# Mutations in a nanobody directed at an Imm33-like domain-containing protein

The target is a bacterial Imm33-like domain-containing protein: MTTDQRLIANRFSVDPVPPCEGAEIGVARNVRDDLWPVNGMRHPVTDGVAGWYIWAGETLSNASDFFVPLHVRHLREWCPVVFPYLALPPGWRFLLAPGYEDVWYDGDLLRPGIE

Starting nanobody, numbered sequentially along the chain: EVQLVESGGGLVQPGGSLRLSCAASGFSIFFYNMYWVRQAPGKGLEWVSEIGPPLFTLKYADSVEGRFTISRDNAKNTLYLQMNSLRPEDTAVYYCAKGNDPGDGDDDDFDSRGQGTLVTVSS

In silico complex, binder last:
């Protein structure tokens, strides 16, 4: 877990849950397009899956290729700005833009998608 | 190896309810669009519902909207279809299906589907 990840967890008074190094996250290809805001939401961690969906812009797409699996290690290349936030525990969300940060808890992310 | 195993089918009276499950293995449903499709006796395959990875992106065929609810539990790697207000025309073998790998881009077709579970709606 990086120093920045610890600082973010402390700022929002959460116990950090750093993603496993070999785990994958869902990342939209458009995070490489210099689009804002950059969004993240964290679902429960499962084996090999860190629980994050991360995308850029104001519009979420359900296209079958909108999100791709990416190992956490490669996220530093794809979208370095989100890296300090990756240790936020399941249920947390962020929205980042130049000069703007919103970080909040959304318990609905922890519920199974059935109800 | 990708495997999808449907369960929960059975005989039910019109107006009844069933909940179908689809246990996935060999891949994480976290990263894929997942689908329910059905095949009535003597008919072709009909798309029923789909769910995308984030924010419960949900779509339904007009014939089932308001009666069926698709959902998933990423922790159990399982897809569900809650079917309420069942009608005789819902009688079919129901299959779950995994969407194409994200890197294969442009095709909305299924990569894989299970063996199916039979739902019979009859008096």
């Amino acid at each position: 877990m990086t120093t920045d990840q610890r600082l973010i967890a402390n700022r929002f008074s959460v116990d950090p849950v750093p993603p496993c190094e070999g785990a994958e996250i869902g990342v939209a290809r458009n995070v490489r397009d210099d689009l804002w805001p950059v969004n993240g939401m964290r679902h429960p961690v499962t084996d090999g899956v860190a629980g994050w969906y991360i995308w850029a812009g104001e519009t979420l797409s359900n296209a079958s290729d909108f999100f791709v699996p990416l190992h956490v290690r490669h996220l530093r290349e794809w979208c370095p700005v989100v890296f300090p936030y990756l240790a936020l525990p399941p249920g947390w969300r962020f929205l980042l833009a130049p000069g703007y940060e919103d970080v909040w808890y959304d318990g609905d992310l922890l519920r199974p998608g059935i109800e | 190896e990708v495997q999808l195993v449907e369960s929960g089918g059975g005989l039910v009276q019109p107006g009844g309810s069933l909940r179908l499950s689809c246990a996935a293995s060999g891949f994480s449903i976290f990263f894929y669009n997942m689908y329910w499709v059905r095949q009535a006796p003597g008919k072709g395959l009909e798309w029923v519902s789909e769910i995308g990875p984030p924010l419960f992106t949900l779509k339904y065929a007009d014939s089932v909207e308001g009666r069926f609810t698709i959902s998933r539990d990423n922790a159990k790697n399982t897809l569900y279809l809650q079917m309420n207000s069942l009608r005789p025309e819902d009688t079919a073998v129901y299959y779950c299906a995994k969407g194409n790998d994200p890197g294969d881009g442009d095709d909305d077709d299924f990569d894989s589907r299970g063996q199916g579970t039979l739902v019979t709606v009859s008096s």

All structures and effects on binding described here are model predictions, and none has been measured.

## The CDR1 and CDR2 loops

The first mutation, F30→G, is predicted to impair binding severely. In the starting design, F30 of CDR1 lies against target H43, V49, G51, W52 and Y53, and its backbone hydrogen-bonds to target Y53. The mutant cannot be placed reliably on the target. Glycine retains the backbone groups needed for that bond, so the likely causes are the missing ring and a more flexible loop.

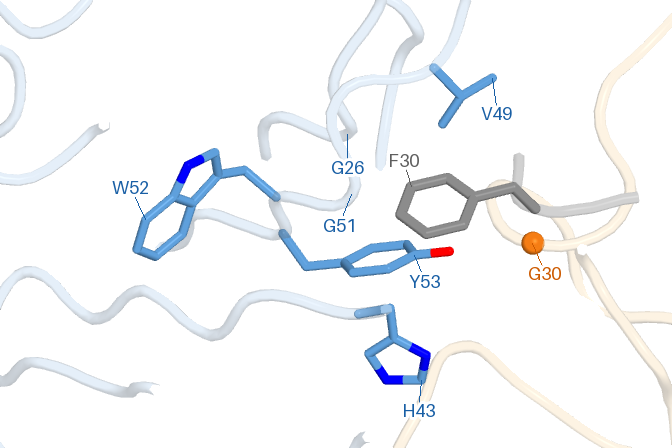
F30→G beside target H43, V49, W52 and Y53, with the old side chain in gray, the new residue in orange and target residues in blue. The close-ups each come from a single predicted structure, whose polar contacts are dashed; the description keeps to bonds found in a majority of the models.

The P54→L/G105→H mutant is expected to be a weaker binder than the start. P54 in CDR2 rests on target Y53, L60 and F67, whereas G105 in CDR3 has no lasting contact. No dependable binding mode emerges for the mutant. Its location makes the proline the likelier source of the loss, but the two mutations are not separated.

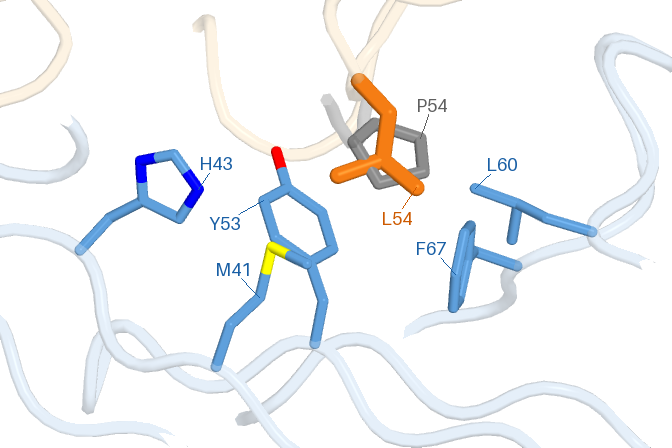
P54→L with target M41, H43, Y53, L60 and F67.

F30→V is predicted to impair binding. The contacts of F30 around target V49 and W52 give way to an uncertain pose. Valine is hydrophobic but short and branched, and probably cannot cover the surface that a flat ring does.

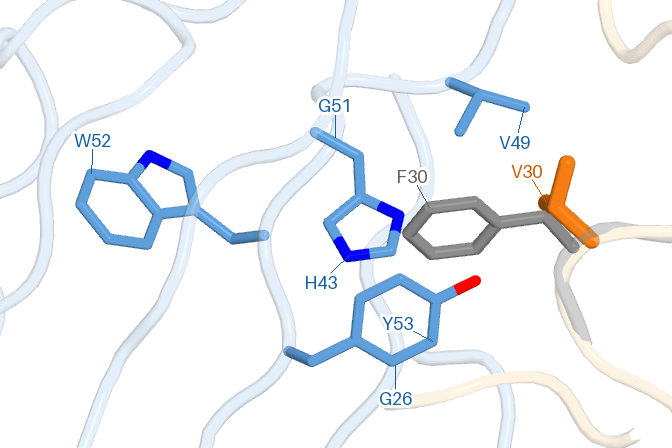
F30→V with target H43, V49, G51, W52 and Y53.

P53→L is predicted to improve binding greatly. The CDR2 proline contacts target Y53 and forms a backbone hydrogen bond to it. Leucine gives up the bond but reaches target F67 as well as Y53. Nearby, binder P54 gains contact with target W55 and binder F56 with target Y53, while binder T57 and D73 leave target N62 and P112, respectively. A better fit of the whole loop against these aromatic residues plausibly outweighs the losses. This mutant replaces the start as the working design, on which further mutations are made and judged.

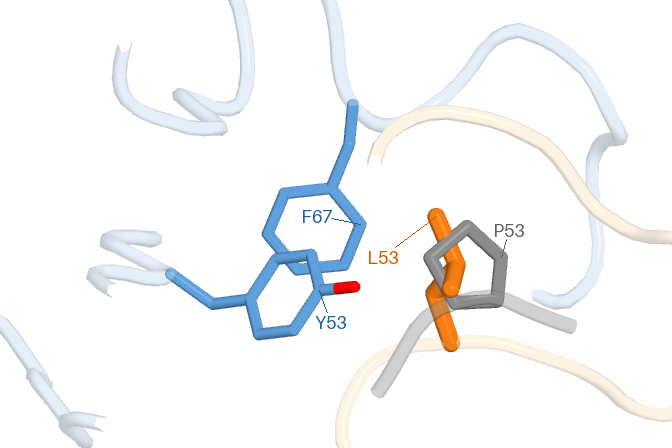
P53→L with target Y53 and F67.

With L53→E, the nanobody is expected to be a much weaker binder. Leucine lies against the rings of target Y53 and F67, and the glutamate mutant has no well-defined pose. Burying a carboxylate there would probably strip it of water without supplying an opposite charge.

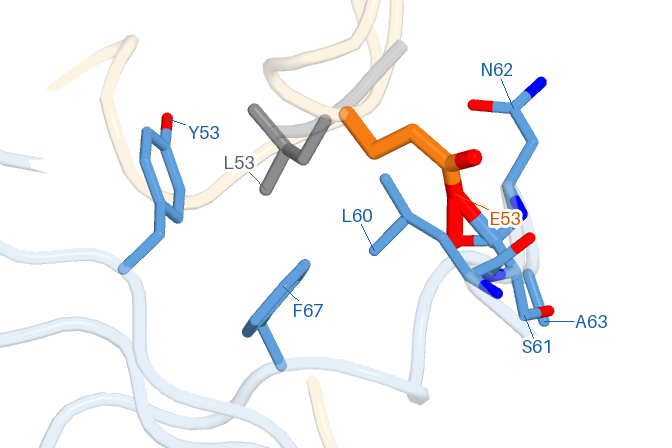
L53→E with target Y53, L60, N62 and F67.

Back in CDR1, F30→M is predicted to impair binding sharply. The model no longer settles on a complex once the ring against target V49, G51 and W52 is gone. Methionine is nonpolar and fairly large, which suggests that the site also depends on the flatness and rigidity of phenylalanine.

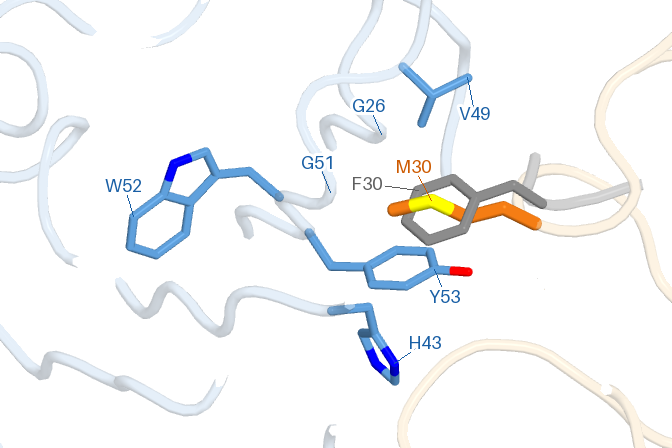
F30→M with target H43, V49, G51, W52 and Y53.

A far weaker binder is expected from S28→Y/P54→F. Binder S28 only grazes target V49, but P54 is now surrounded by target M41, Y53, W55, L60 and F67, with a backbone hydrogen bond to target H43. The placement of the mutant is uncertain. Phenylalanine may be too bulky for the proline's pocket, although the new tyrosine could also contribute.

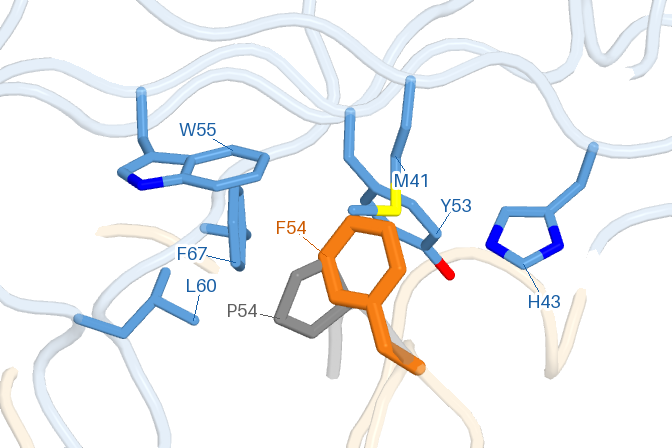
P54→F, with the mutant laid onto the earlier design's pose, among target M41, Y53, W55, L60 and F67.

F30→H is predicted to impair binding heavily. Histidine offers a flat ring to the patch around target V49 and W52, yet no reliable complex results. Its ring is smaller and more polar, so the site appears to need the size and hydrophobicity of phenylalanine together with its shape.

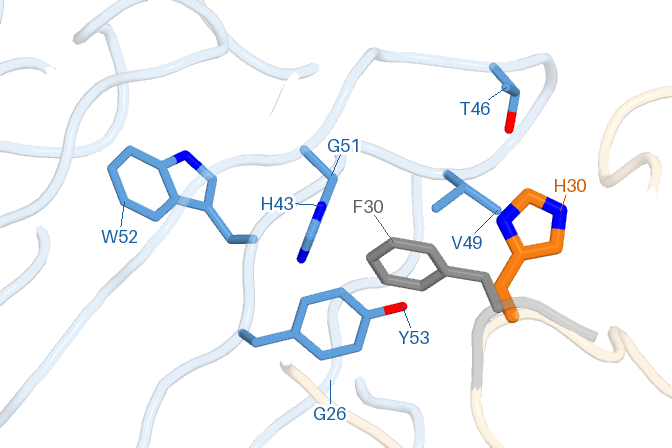
F30→H with target H43, T46, V49, W52 and Y53.

At the adjacent position, the F31→N mutant is expected to be a much weaker binder. F31 covers target E24, I25, G26, V49 and P69, and without it the binding mode is unresolved. A small polar amide is probably a poor substitute for a broad ring on this largely nonpolar surface.

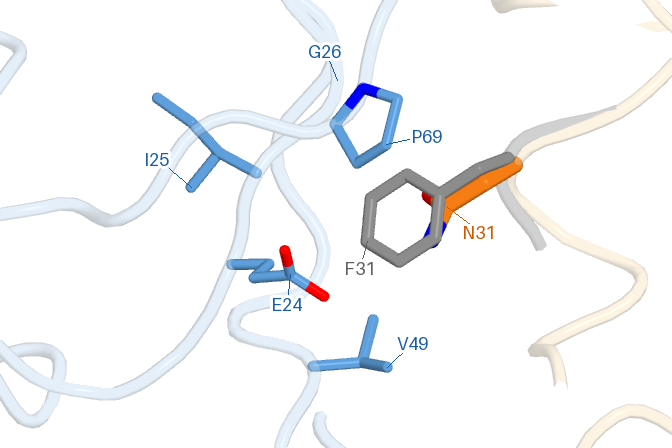
F31→N, with the mutant laid onto the earlier design's pose, near target E24, I25, G26, V49 and P69.

Y32→K/P54→V is predicted to impair binding. Binder Y32 brushes target P69, while lysine finds no stable partner. Valine keeps the proline's contacts, including the backbone hydrogen bond to target H43. Binder F56 moves from target Y53 to G113, binder L55 gains target L60, and binder D107 is no longer near the like-charged target D65. These mixed changes do not show which mutation is responsible.

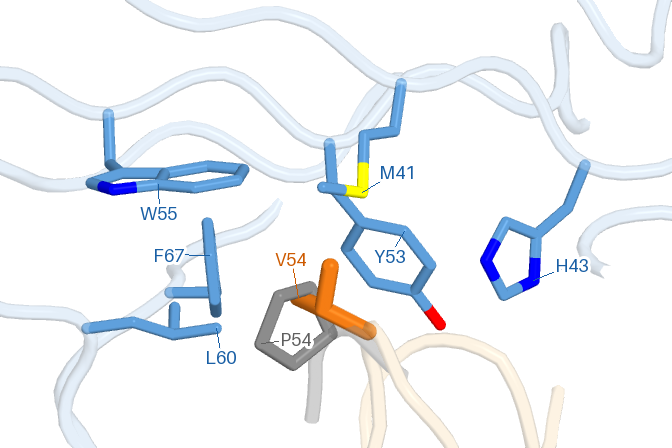
P54→V with target M41, H43, Y53, W55, L60 and F67.

## The target loop around N62 and S64

The G52→I/N100→S mutant is expected to be a stronger binder. Binder G52 has no steady contact, whereas isoleucine reaches target N62. In CDR3, N100 only skims target S64 and D65, and its replacement forms a backbone hydrogen bond to S64. Binder N33 also gains a hydrogen bond to the backbone of target N62, and binder D107 no longer lies close to target D65. Closer engagement of this loop and less charge repulsion may explain the gain, which cannot be assigned to either mutation alone. Both join L53 in the working design.

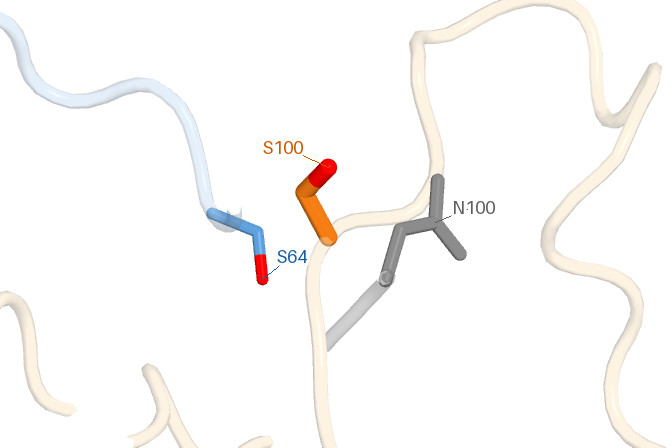
N100→S beside target S64, with the old binder laid onto the new pose.

D104→G is predicted to impair binding severely. The CDR3 aspartate has no persistent contact, and glycine only lightly meets target A63, S64 and D65, but the nanobody shifts on the target. Binder D101 gains a hydrogen bond to target S64, and binder L55 meets target L60. However, binder F30 loses target W52, F31 loses target G26, and N33 loses its bond to target N62. D104 may therefore act indirectly, by maintaining the shape of CDR3.

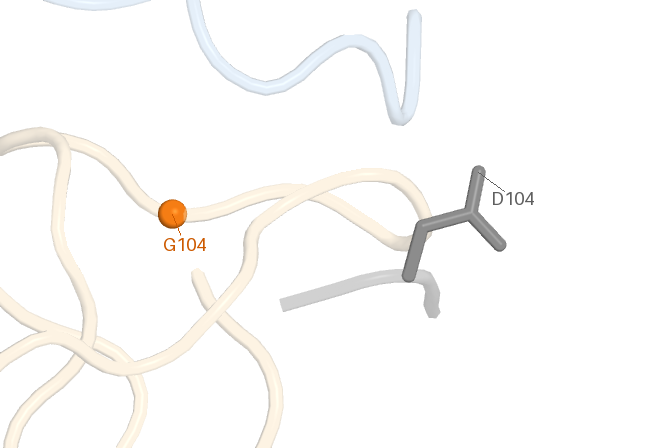
D104→G, with the old binder laid onto the new pose and no target residue close enough to be drawn.

## CDR2 and CDR3 around target Y53 and S64

F56→Y is predicted to improve binding. Tyrosine keeps the phenylalanine's contacts with target H43 and Y53 and adds a hydrogen bond to the latter. Elsewhere, framework residue S71 meets target G113, and binder F30 loses target H43. The likely benefit is a hydroxyl that finds a partner while the ring stays packed. Y56 is carried into the working design.

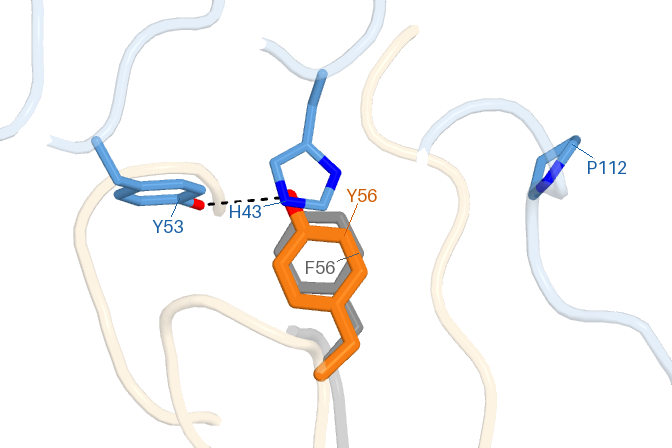
F56→Y with target H43, Y53 and P112.

The L53→Y mutant is expected to be a far weaker binder. Like leucine, the new tyrosine contacts target Y53 and F67. It also hydrogen-bonds to the backbone of target A63 and S64, and binder F30 regains target H43. The contacts do not explain the loss, and they show that extra hydrogen bonds need not mean better predicted binding.

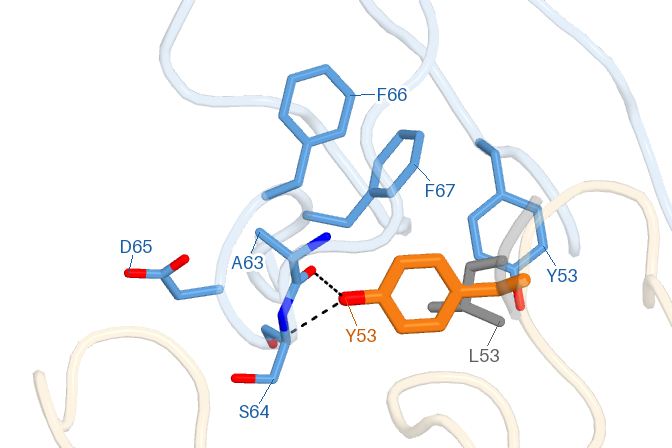
Binder mutation L53→Y with target Y53, A63, S64 and F67.

S28→N/S100→N is predicted to leave binding about the same, and is not retained. Binder position 28 remains peripheral, grazing target D47 as well as V49. S100 makes only a glancing contact with target S64 in the current working design, and the restored asparagine forms a backbone hydrogen bond to it. Serine thus seems dispensable, which hints that I52 matters more in the earlier pair, without proving it.

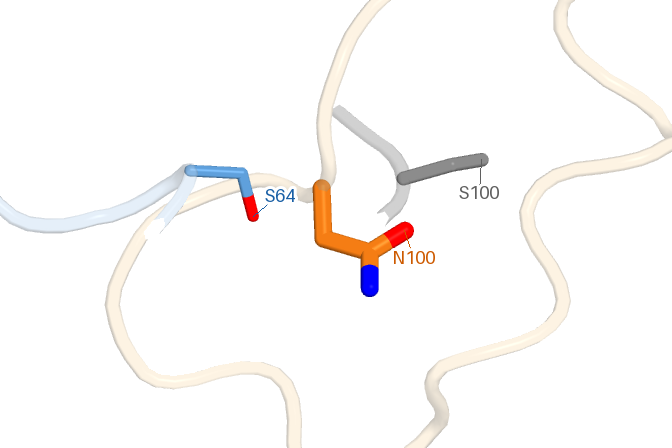
S100→N beside target S64, with the old binder laid onto the new pose.

Little change in binding is expected from L53→G/D101→G, and the working design stands. Binder G53 loses target F67 and only skims target H43 and Y53. Binder P54 loses target M41 and W55, and Y56 loses its hydrogen bond. In exchange, binder G101 bonds backbone to backbone with target S64, where aspartate has no steady contact, and binder F30, N33 and L55 gain target H43, S64 and L60, respectively. Gains and losses may cancel, so neither mutation is shown to be neutral alone.

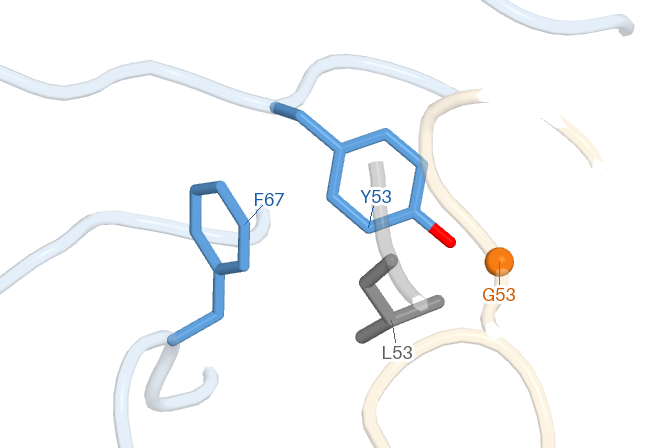
L53→G with target Y53 and F67.

## The CDR1 phenylalanines and the CDR3 edge

F31→M is predicted to impair binding greatly. With methionine replacing the ring that spans target E24 to G26, V49 and P69, the complex is poorly defined. Taken with the asparagine mutant, this suggests that the site needs a broad, rigid face and that hydrophobicity alone is insufficient.

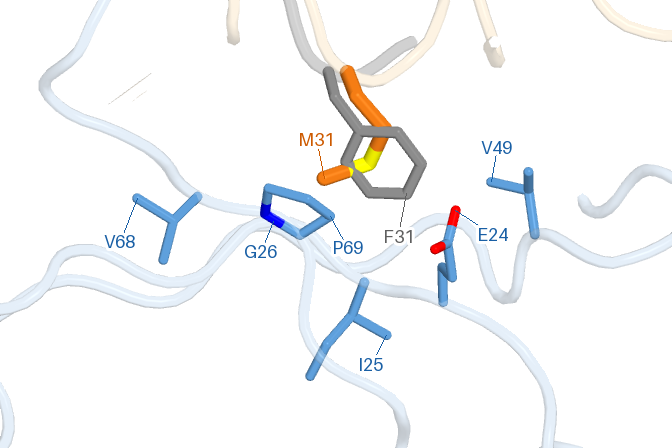
F31→M with target E24, I25, G26, V49 and P69.

The S100→G mutant is expected to bind about as well as the working design, and is not adopted. A light contact with target S64 becomes a backbone hydrogen bond. Serine, asparagine and glycine each form such a bond in some designs, consistent with a minor role for this side chain.

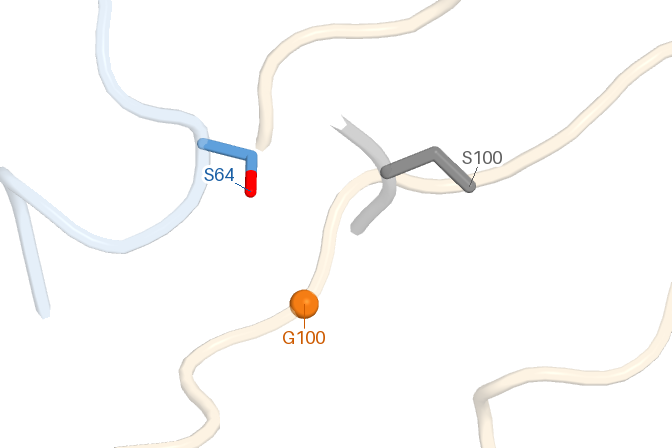
S100→G beside target S64, with the old binder laid onto the new pose.

With F30→V/F31→L, the nanobody is expected to be a much weaker binder. Binder V30 keeps target V49 and the backbone bond to target Y53, but no longer packs against G51, W52 or Y53. Binder L31 keeps target E24, I25 and V49 but loses G26 and P69. The nanobody repositions, bringing its Y32 onto target P69 and taking P54 off target W55 and S71 off target G113. The smaller aliphatic side chains appear unable to span the surface that the rings cover.

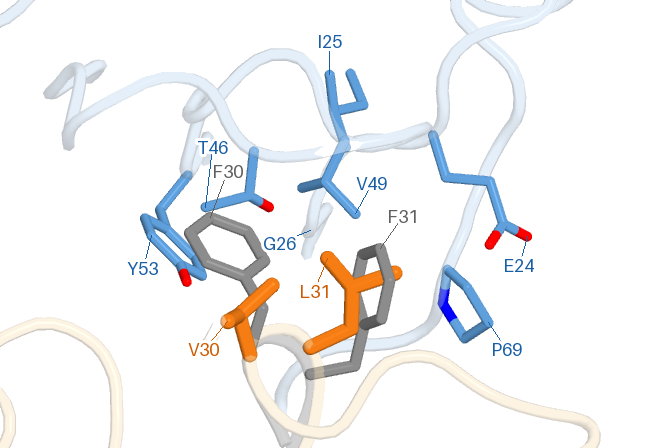
F30→V/F31→L with target E24, I25, G26, V49, Y53 and P69.

## The whole interface

The best design carries G52→I/P53→L/F56→Y/N100→S. Its interface is modelled with confidence, and it is expected to be a much stronger binder than the start.

Final sequence: EVQLVESGGGLVQPGGSLRLSCAASGFSIFFYNMYWVRQAPGKGLEWVSEIILPLYTLKYADSVEGRFTISRDNAKNTLYLQMNSLRPEDTAVYYCAKGSDPGDGDDDDFDSRGQGTLVTVSS

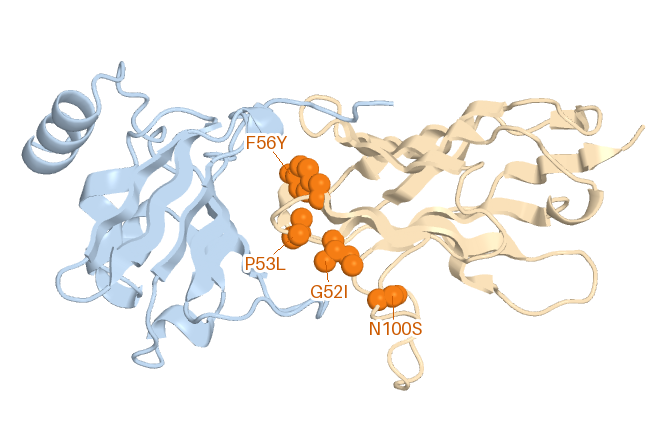
The final complex, with the target in pale blue, the binder in pale orange and the side chains that differ from the start as orange spheres.

The predictions favor a binder that meets this target with hydrophobic side chains from CDR1 and CDR2. In CDR1, they favor phenylalanine at position 30, against target V49 and G51 to Y53, and at position 31, across target E24 to G26 and P69. In CDR2, they favor leucine at 53 against target Y53 and F67, a compact proline at 54 in the neighboring pocket, and tyrosine at 56 to combine packing with a hydrogen bond. Isoleucine at 52, beside target N62, is favored as part of a pair with serine at 100, although position 100 tolerates other small or polar residues.

The predictions argue against smaller, flexible or polar replacements for binder F30 and F31, glutamate or tyrosine at 53, and glycine at 104, even though D104 has no steady contact with the target. They also discourage replacing P54, although that evidence comes only from double mutants.